The target was a conserved protein from Parvibaculaceae.

Target sequence: MILPADLPYLRWVLLKLLASQGGGYWAADGSLARGLDAIGFGASMAQVRAGLFWLADVSAAEIKTAGENVSARLTQAGLDVVEGRQLVPGIKKPLHLDLEE

Starting nanobody, numbered sequentially rather than by an antibody scheme: EVQLVESGGGLVQPGGSLRLSCAASGYPFSNLYMGWYRQAPGKGREFVAAITTRGVTVYADSVKGRFTISRDNSKNTVYLQMNSLRAEDTAVYYCAALGRDDASNTYWGQGTQVTVSS

Computed backbone of the complex, before any changes:
Amino acid sequence: MILPADLPYLRWVLLKLLASQGGGYWAADGSLARGLDAIGFGASMAQVRAGLFWLADVSAAEIKTAGENVSARLTQAGLDVVEGRQLVPGIKKPLHLDLEE
Amino acid sequence: EVQLVESGGGLVQPGGSLRLSCAASGYPFSNLYMGWYRQAPGKGREFVAAITTRGVTVYADSVKGRFTISRDNSKNTVYLQMNSLRAEDTAVYYCAALGRDDASNTYWGQGTQVTVSS
């Protein structure tokens, strides 16, 4: 579980994980949580889901459901944030988590 | 601590309608993501619908077109309008909430029973 002050970084990392899986693919919240764990950014499932809802409210991601899971897909607006073409208040790039493809 | 109280469950015939309500307290309601889950006997809990703080909605495929989630921030209440009910909609329906700014836990109501039977 991460601190509230780190939520803007969580939002950026979620977008980056979505981008790394290809902009046309849906990623389940459990898969995103495992990706966060793999890079040492251990957010709870509640934090991951709230982050996805937050990103949907600013149109940086689309969301849908399957069973108990919430899935997300990157939008063009979300891609612009990840690639540094747009700044959105509430999303912050971590300086030490430059993920390489 | 967020408290959630569901109401509106009951017994209904196939093809009928019910409206569930969930009143929330203990957190600014305009900053809660709200949702509904359901659990049928012997099955896992299933996501039904959610609504964000700005009104973006999402639905499970099994209920899309039949169920509508809405919120009334002046009454601190989320609703689930359930139309064209089927036997497979029989379940305990749980209201759920996530705090936008401190999403450490999901908050749950105690559930309301919906039974669809002839």

All structures and binding effects here were computed, and would need confirming by experiment.

The first design combined V56L and V58M in the binder's CDR2 with R100L in CDR3. Val56 had grazed target Ala56 and Asp57, Val58 had rested on the target strand from Ile63 to Thr65, and Arg100 had lain against target Trp54. The predicted effect on binding was strongly negative. No reliable complex emerged, and the loss could not be assigned to any one substitution.

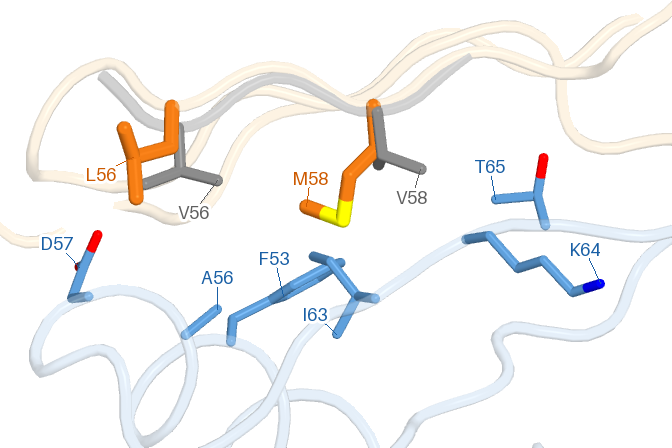
V58M and V56L are overlaid on the earlier pose near target Ala56, Asp57 and Ile63 to Thr65, with old side chains gray, new ones orange and target residues blue. Each close-up shows one of several predicted models, with close polar atoms joined by dashes; a bond that most other predictions lack is treated as absent in the text.

The next design made T53N and G55F in CDR2. Thr53 had hydrogen-bonded to target Asp57, which Gly55 only brushed. The variant was modelled as a poorer binder than the starting nanobody. Asn53 scarcely reached Asp57, Phe55 found no steady partner, and binder Tyr37 and Arg54 each lost a hydrogen bond. Asparagine may have lacked the geometry to replace threonine's hydroxyl, or losing glycine may have strained the loop.

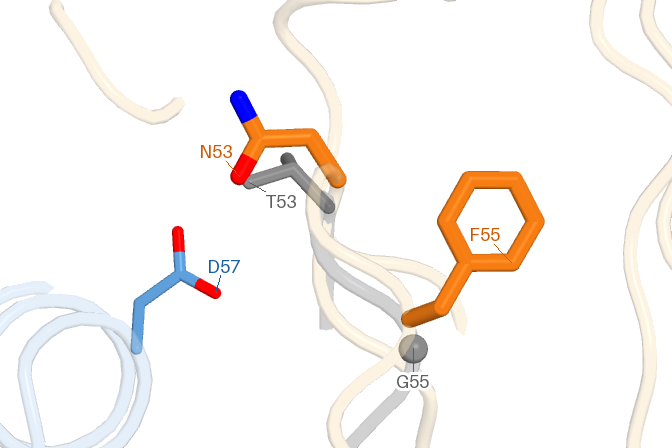
T53N and G55F are shown beside target Asp57.

R100P alone replaced the CDR3 arginine that lay against target Trp54. With this substitution, the binder was expected to grip far more loosely than the running best, still the starting nanobody. It could not be placed with confidence. Proline probably both removed a long side chain from the tryptophan ring and restricted the loop's backbone.

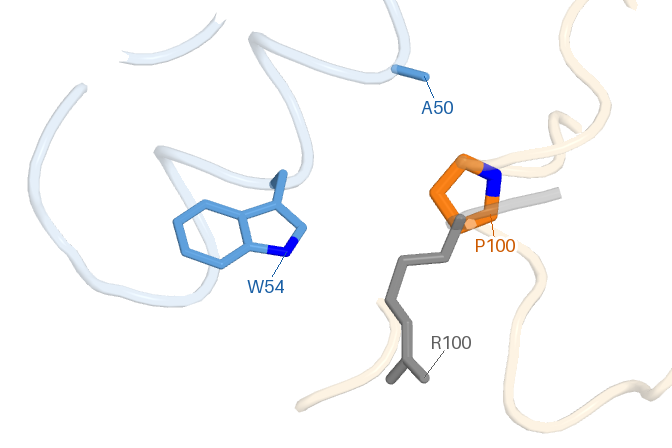
R100P is shown with target Ala50 and Trp54.

V56L alone lengthened the CDR2 valine that grazed target Ala56 and Asp57. In the computed complex this was an affinity-enhancing change, and the design became the running best. Leu56 packed against target Ala56, suggesting that its extra reach closed a small hydrophobic gap. Elsewhere, binder Ala103 gained contact with target Gln47, while binder Val58 and Tyr59 lost their contacts with target Thr65.

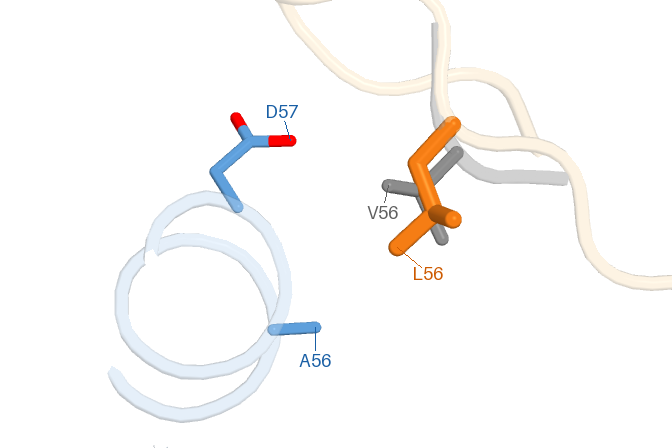
V56L is shown beside target Ala56 and Asp57.

With Leu56 carried forward, T52H and S104L were tried together. Thr52 in CDR2 had packed against target Phe53 and Asp57 and hydrogen-bonded to the latter, while Ser104 in CDR3 had skimmed target Met1, Ser44 and Ala46. The predicted effect was strongly negative, with no dependable binding arrangement. A histidine ring may have been too large for the threonine's site, although S104L could also have contributed.

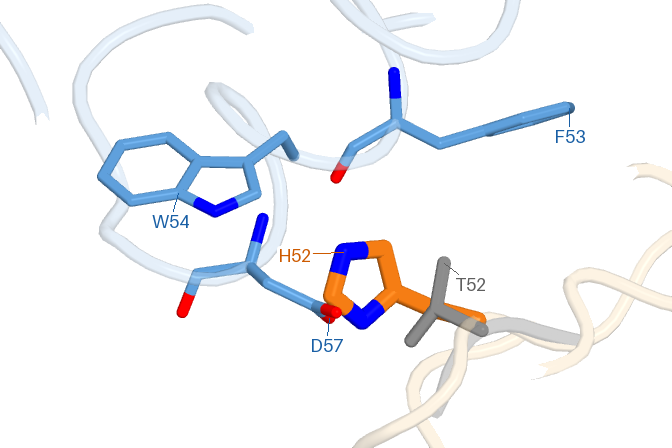
T52H is overlaid on the earlier pose beside target Phe53, Trp54 and Asp57.

A103P changed the CDR3 alanine that touched target Gln47. The variant was predicted to bind about as well as the running best and was not kept. Pro103 reached target Leu7 and Ala50 as well as Gln47, but this broader contact brought no clear benefit by itself.

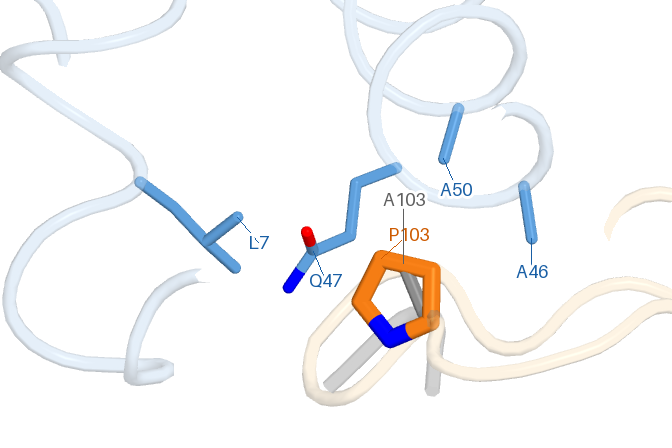
A103P is shown among target Leu7, Ala46, Gln47 and Ala50.

Another design joined L56I, V58I and T106Q. Binder Leu56 had rested on target Ala56, binder Val58 on target Ile63 and Lys64, and Thr106 in CDR3 had just reached target Ala46. Once these substitutions were made, the modelled grip was looser than that of the running best. Ile58 packed against target Phe53 and Ile63, and Gln106 hydrogen-bonded to target Arg49. However, Ile56 only grazed the target, and binder Leu98 and Ala103 lost packing against target Ala50 and Gln47, respectively. Isoleucine branches closer to the backbone than leucine and may have suited position 56 less well.

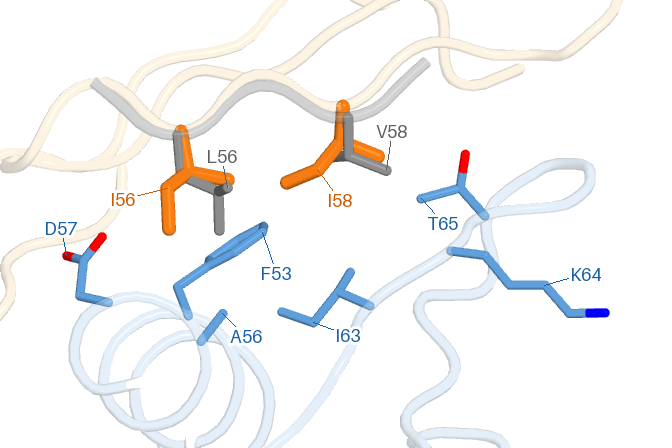
V58I and L56I are shown near target Phe53, Ala56, Ile63 and Lys64.

L56P and V58T altered the same CDR2 pair, which rested on target Ala56, Ile63 and Lys64. The combination was computed to reduce affinity sharply, and no convincing complex formed. Proline may have distorted the backbone, while threonine would have put a polar hydroxyl where a methyl group had been.

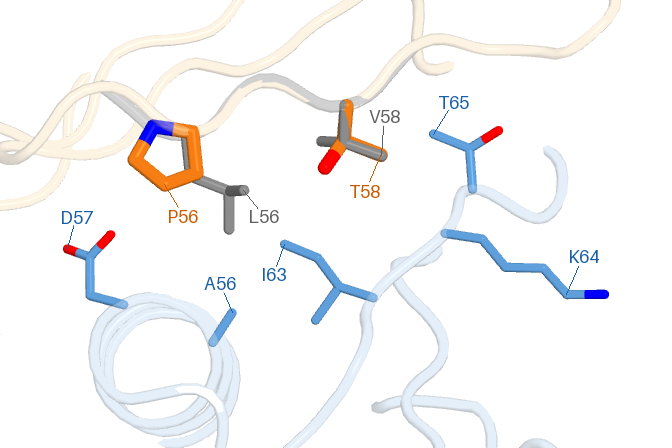
V58T and L56P are overlaid on the earlier pose near target Ala56, Ile63 and Lys64.

Y33F, L98F and A103L came next. Tyr33 in CDR1 had contacted target Ala50 and Phe53 and hydrogen-bonded to the backbone of target Trp54. In CDR3, Leu98 had nestled among the target's helical Ala46, Arg49, Ala50 and Phe53, and Ala103 had touched target Gln47. The predicted effect was strongly negative, leaving the binder's placement uncertain. Loss of the tyrosine hydroxyl and crowding of the helix were both plausible causes.

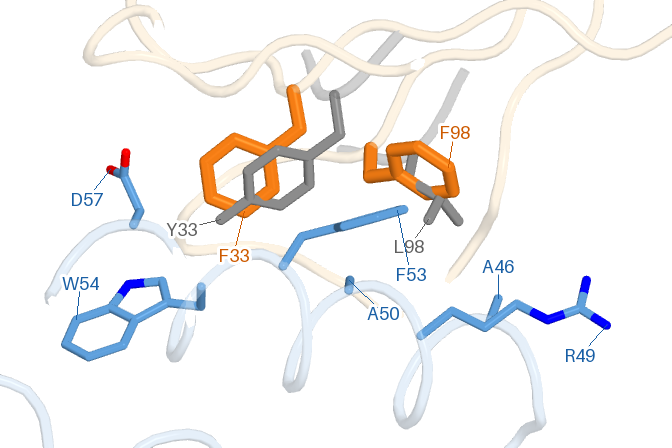
Y33F and L98F are shown against target Ala46, Arg49, Ala50, Phe53 and Trp54.

V58I, A103P and T106Q were then combined. Binder Val58 had contacted target Ile63 and Lys64, Ala103 had touched target Gln47, and Thr106 had brushed target Ala46. The variant behaved in the predictions as an improved binder and became the running best. Ile58 bridged target Phe53 and Ile63, and Gln106 hydrogen-bonded to target Arg49. Pro103 packed against target Leu7, Gln47 and Ala50, with a hydrogen bond between its backbone and that of Gln47. The earlier design containing V58I and T106Q differed only in having Ile56 and Ala103, so keeping Leu56, adding Pro103, or both apparently made the difference.

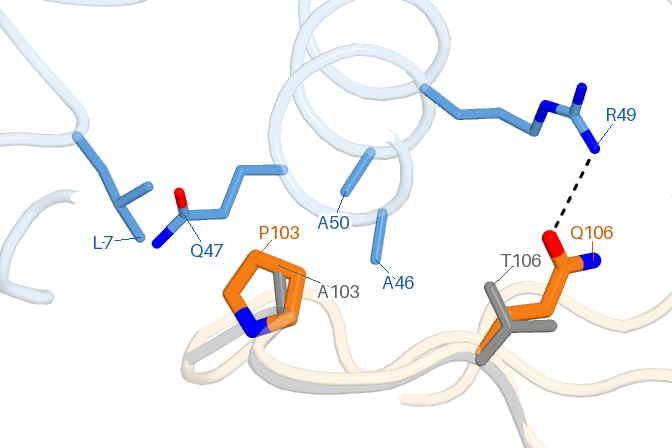
A103P and T106Q are shown with target Leu7, Gln47, Arg49 and Ala50.

On this background, T52D, L98K and G99Q were introduced. Binder Thr52 had engaged target Phe53 and Asp57, Leu98 had sat against the target helix, and Gly99 had skimmed target Ala50. The resulting binder was expected to grip far more loosely and had no reliable placement. Charge repulsion was a possible cause, since Asp52 would have faced target Asp57 and Lys98 would have approached target Arg49.

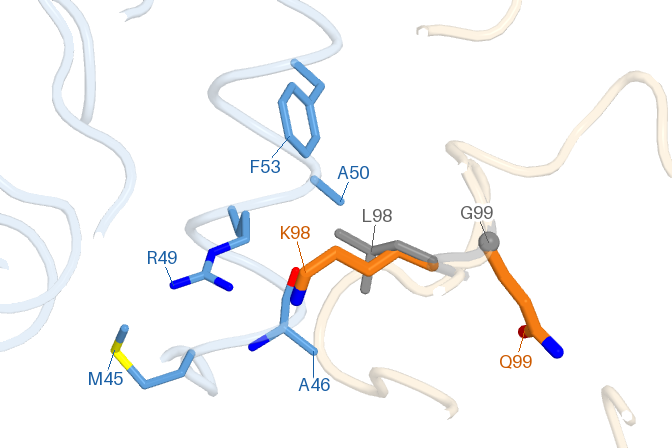
L98K and G99Q are overlaid on the earlier pose near target Ala46, Arg49, Ala50 and Phe53.

R54L was paired with S104V. Arg54 in CDR2 had packed against target Asp57 and hydrogen-bonded to its backbone, while Ser104 had lightly touched target Met1, Ser44 and Ala46. The pair was computed to be a strongly affinity-reducing change. Leu54 kept the packing but not the hydrogen bond, and Val104 remained peripheral. Removing a positively charged donor beside the aspartate probably mattered, although R54L was not tested alone.

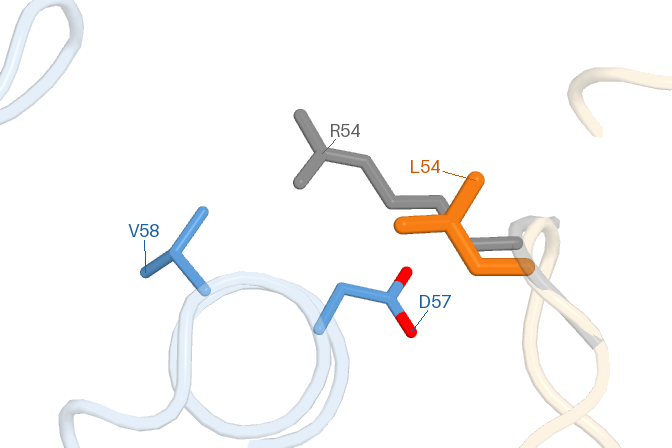
R54L is shown beside target Asp57 and Val58.

S104D alone placed a carboxylate where the binder's serine had skimmed target Met1, Ser44 and Ala46. Its predicted effect on binding was strongly negative. Asp104 made only glancing contacts with those residues and target Gln47. Farther away, binder Phe47 lost its packing against target Val70, and Arg54 lost its bond to the backbone of target Asp57. The local contacts did not explain so large a loss.

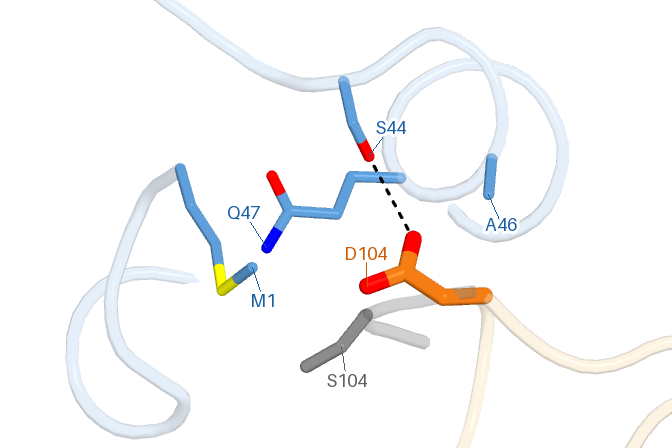
S104D is shown with target Met1, Ser44, Ala46 and Gln47.

The following design paired S104D, at that same lightly touching serine, with G99Y, at the CDR3 glycine that grazed target Ala50. The variant was modelled as an improved binder, and both substitutions entered the running best. Neither new side chain made more than slight contact, but gains elsewhere included binder Phe47 packing against target Phe53 and binder Ala60 against target Thr65. Since S104D alone had fared badly, G99Y accounted for the reversal. It perhaps acted by reshaping or stiffening CDR3, and whether Asp104 helped in its presence remained unknown.

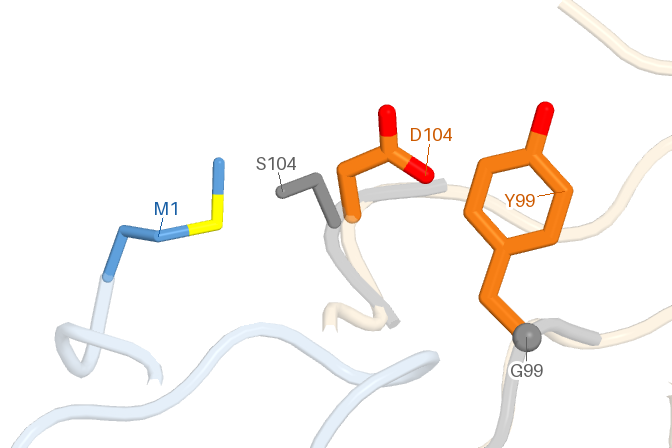
S104D and G99Y are shown with target Met1.

R54Y, P103V and N105L followed. Binder Arg54 had bonded to the backbone of target Asp57, Pro103 had fitted against target Leu7, Gln47 and Ala50, and Asn105 had brushed target Ala46. With these substitutions, the predicted grip was far looser than that of the running best, and no trustworthy complex was found. Losing the arginine's bond or the proline's rigidity could have been responsible.

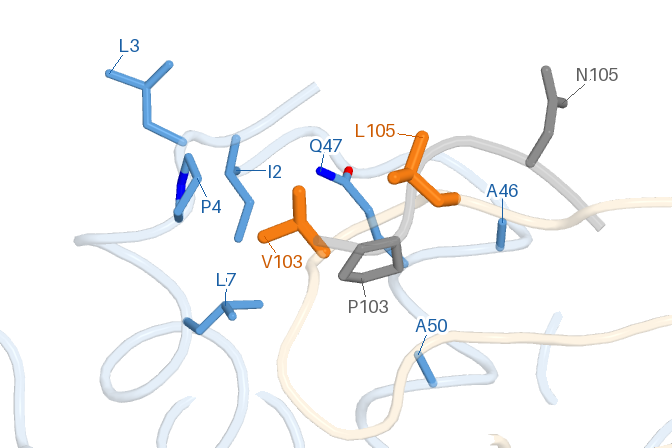
P103V and N105L are shown near target Leu7, Ala46, Gln47 and Ala50.

Another design made L56R, I58S and D104R. Binder Leu56 had covered target Ala56, Ile58 had contacted target Phe53, Ile63 and Lys64, and Asp104 had skirted target Met1, Ser44 and Ala46. Computed affinity fell steeply, and the binding arrangement was unresolved. Replacing two hydrophobic CDR2 side chains with polar ones probably cost packing, though the charge reversal at position 104 could not be excluded as a cause.

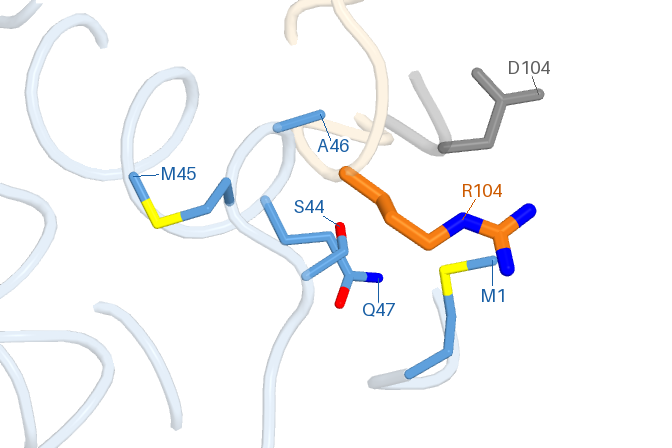
D104R is overlaid on the earlier pose near target Met1, Ser44 and Ala46.

T52W, I58Y and L98G changed three binder residues that all touched target Phe53, with Thr52 also bonding to target Asp57. The predicted effect was strongly negative, and the binder found no well-defined position. Two large aromatic rings may have crowded the CDR2 side of Phe53, while glycine would have left a gap on the CDR3 side.

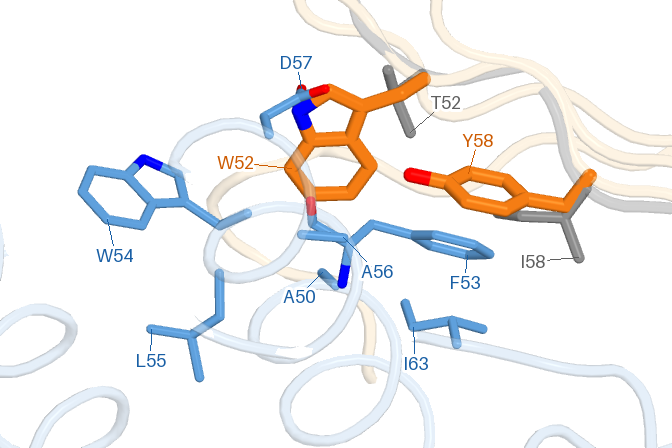
I58Y and T52W are overlaid on the earlier pose around target Phe53, Asp57 and Ile63.

R54K, R100F and P103K were made together. Binder Arg54 had engaged target Asp57, Arg100 had lain against target Trp54, and Pro103 had contacted target Leu7, Gln47 and Ala50. The variant was predicted to be a severely compromised binder, without a reliable complex. Lysine may have failed to reproduce either the arginine's hydrogen bonding or the proline's compact fit, but the three effects could not be separated.

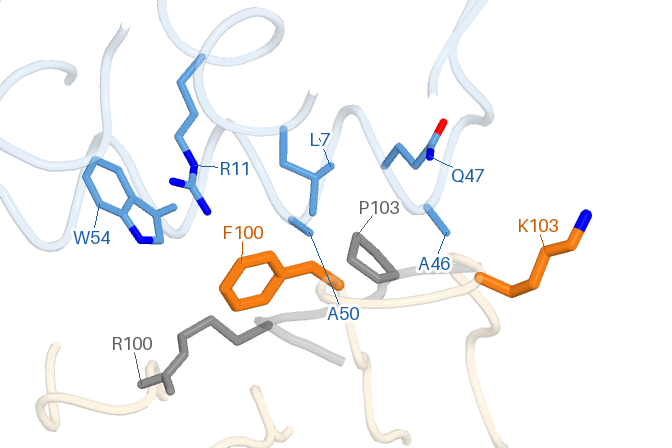
R100F and P103K are shown near target Leu7, Arg11, Gln47 and Trp54.

The best design overall carried V56L, V58I, G99Y, A103P, S104D and T106Q. Its interface was modelled with confidence, and it was predicted to bind far better than the starting nanobody.

Final sequence: EVQLVESGGGLVQPGGSLRLSCAASGYPFSNLYMGWYRQAPGKGREFVAAITTRGLTIYADSVKGRFTISRDNSKNTVYLQMNSLRAEDTAVYYCAALYRDDPDNQYWGQGTQVTVSS

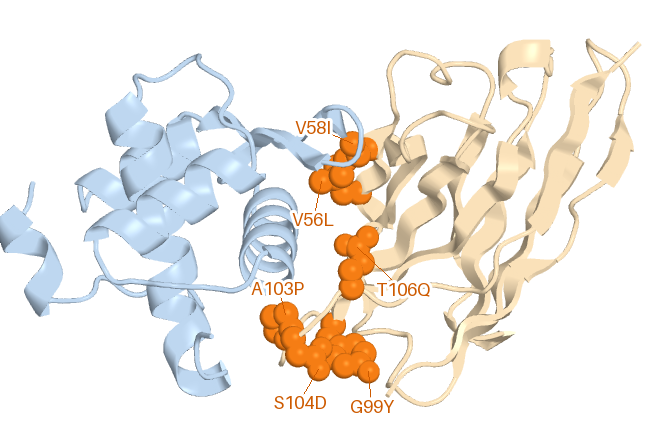
The whole final complex is shown with the target pale blue, the binder pale orange and the side chains that differ from the start as orange spheres.

The predictions favored a binder that enclosed target Phe53 and offered hydrogen bonds to target Asp57. Binder Tyr33, Phe47, Ala50, Thr52, Ile58 and Leu98 surrounded the phenylalanine, while the small hydroxyl-bearing Thr52 and Thr53 and the long, basic Arg54 engaged the aspartate. Medium-sized aliphatic side chains were preferred at binder positions 56, 58 and 98. Around this core, Arg100 covered target Trp54, Pro103 fitted against target Leu7, Gln47 and Ala50, and the polar Tyr37 and Gln106 bonded to target Arg49.

The predictions disfavored designs with bulky or charged residues at binder positions 52 and 98, polar residues at 58, proline at 56, or replacements for Arg54 or Arg100, although most of that evidence came from combined substitutions. They also favored judging substitutions in context: Pro103 was neutral alone, and Asp104 was tolerated only alongside Tyr99.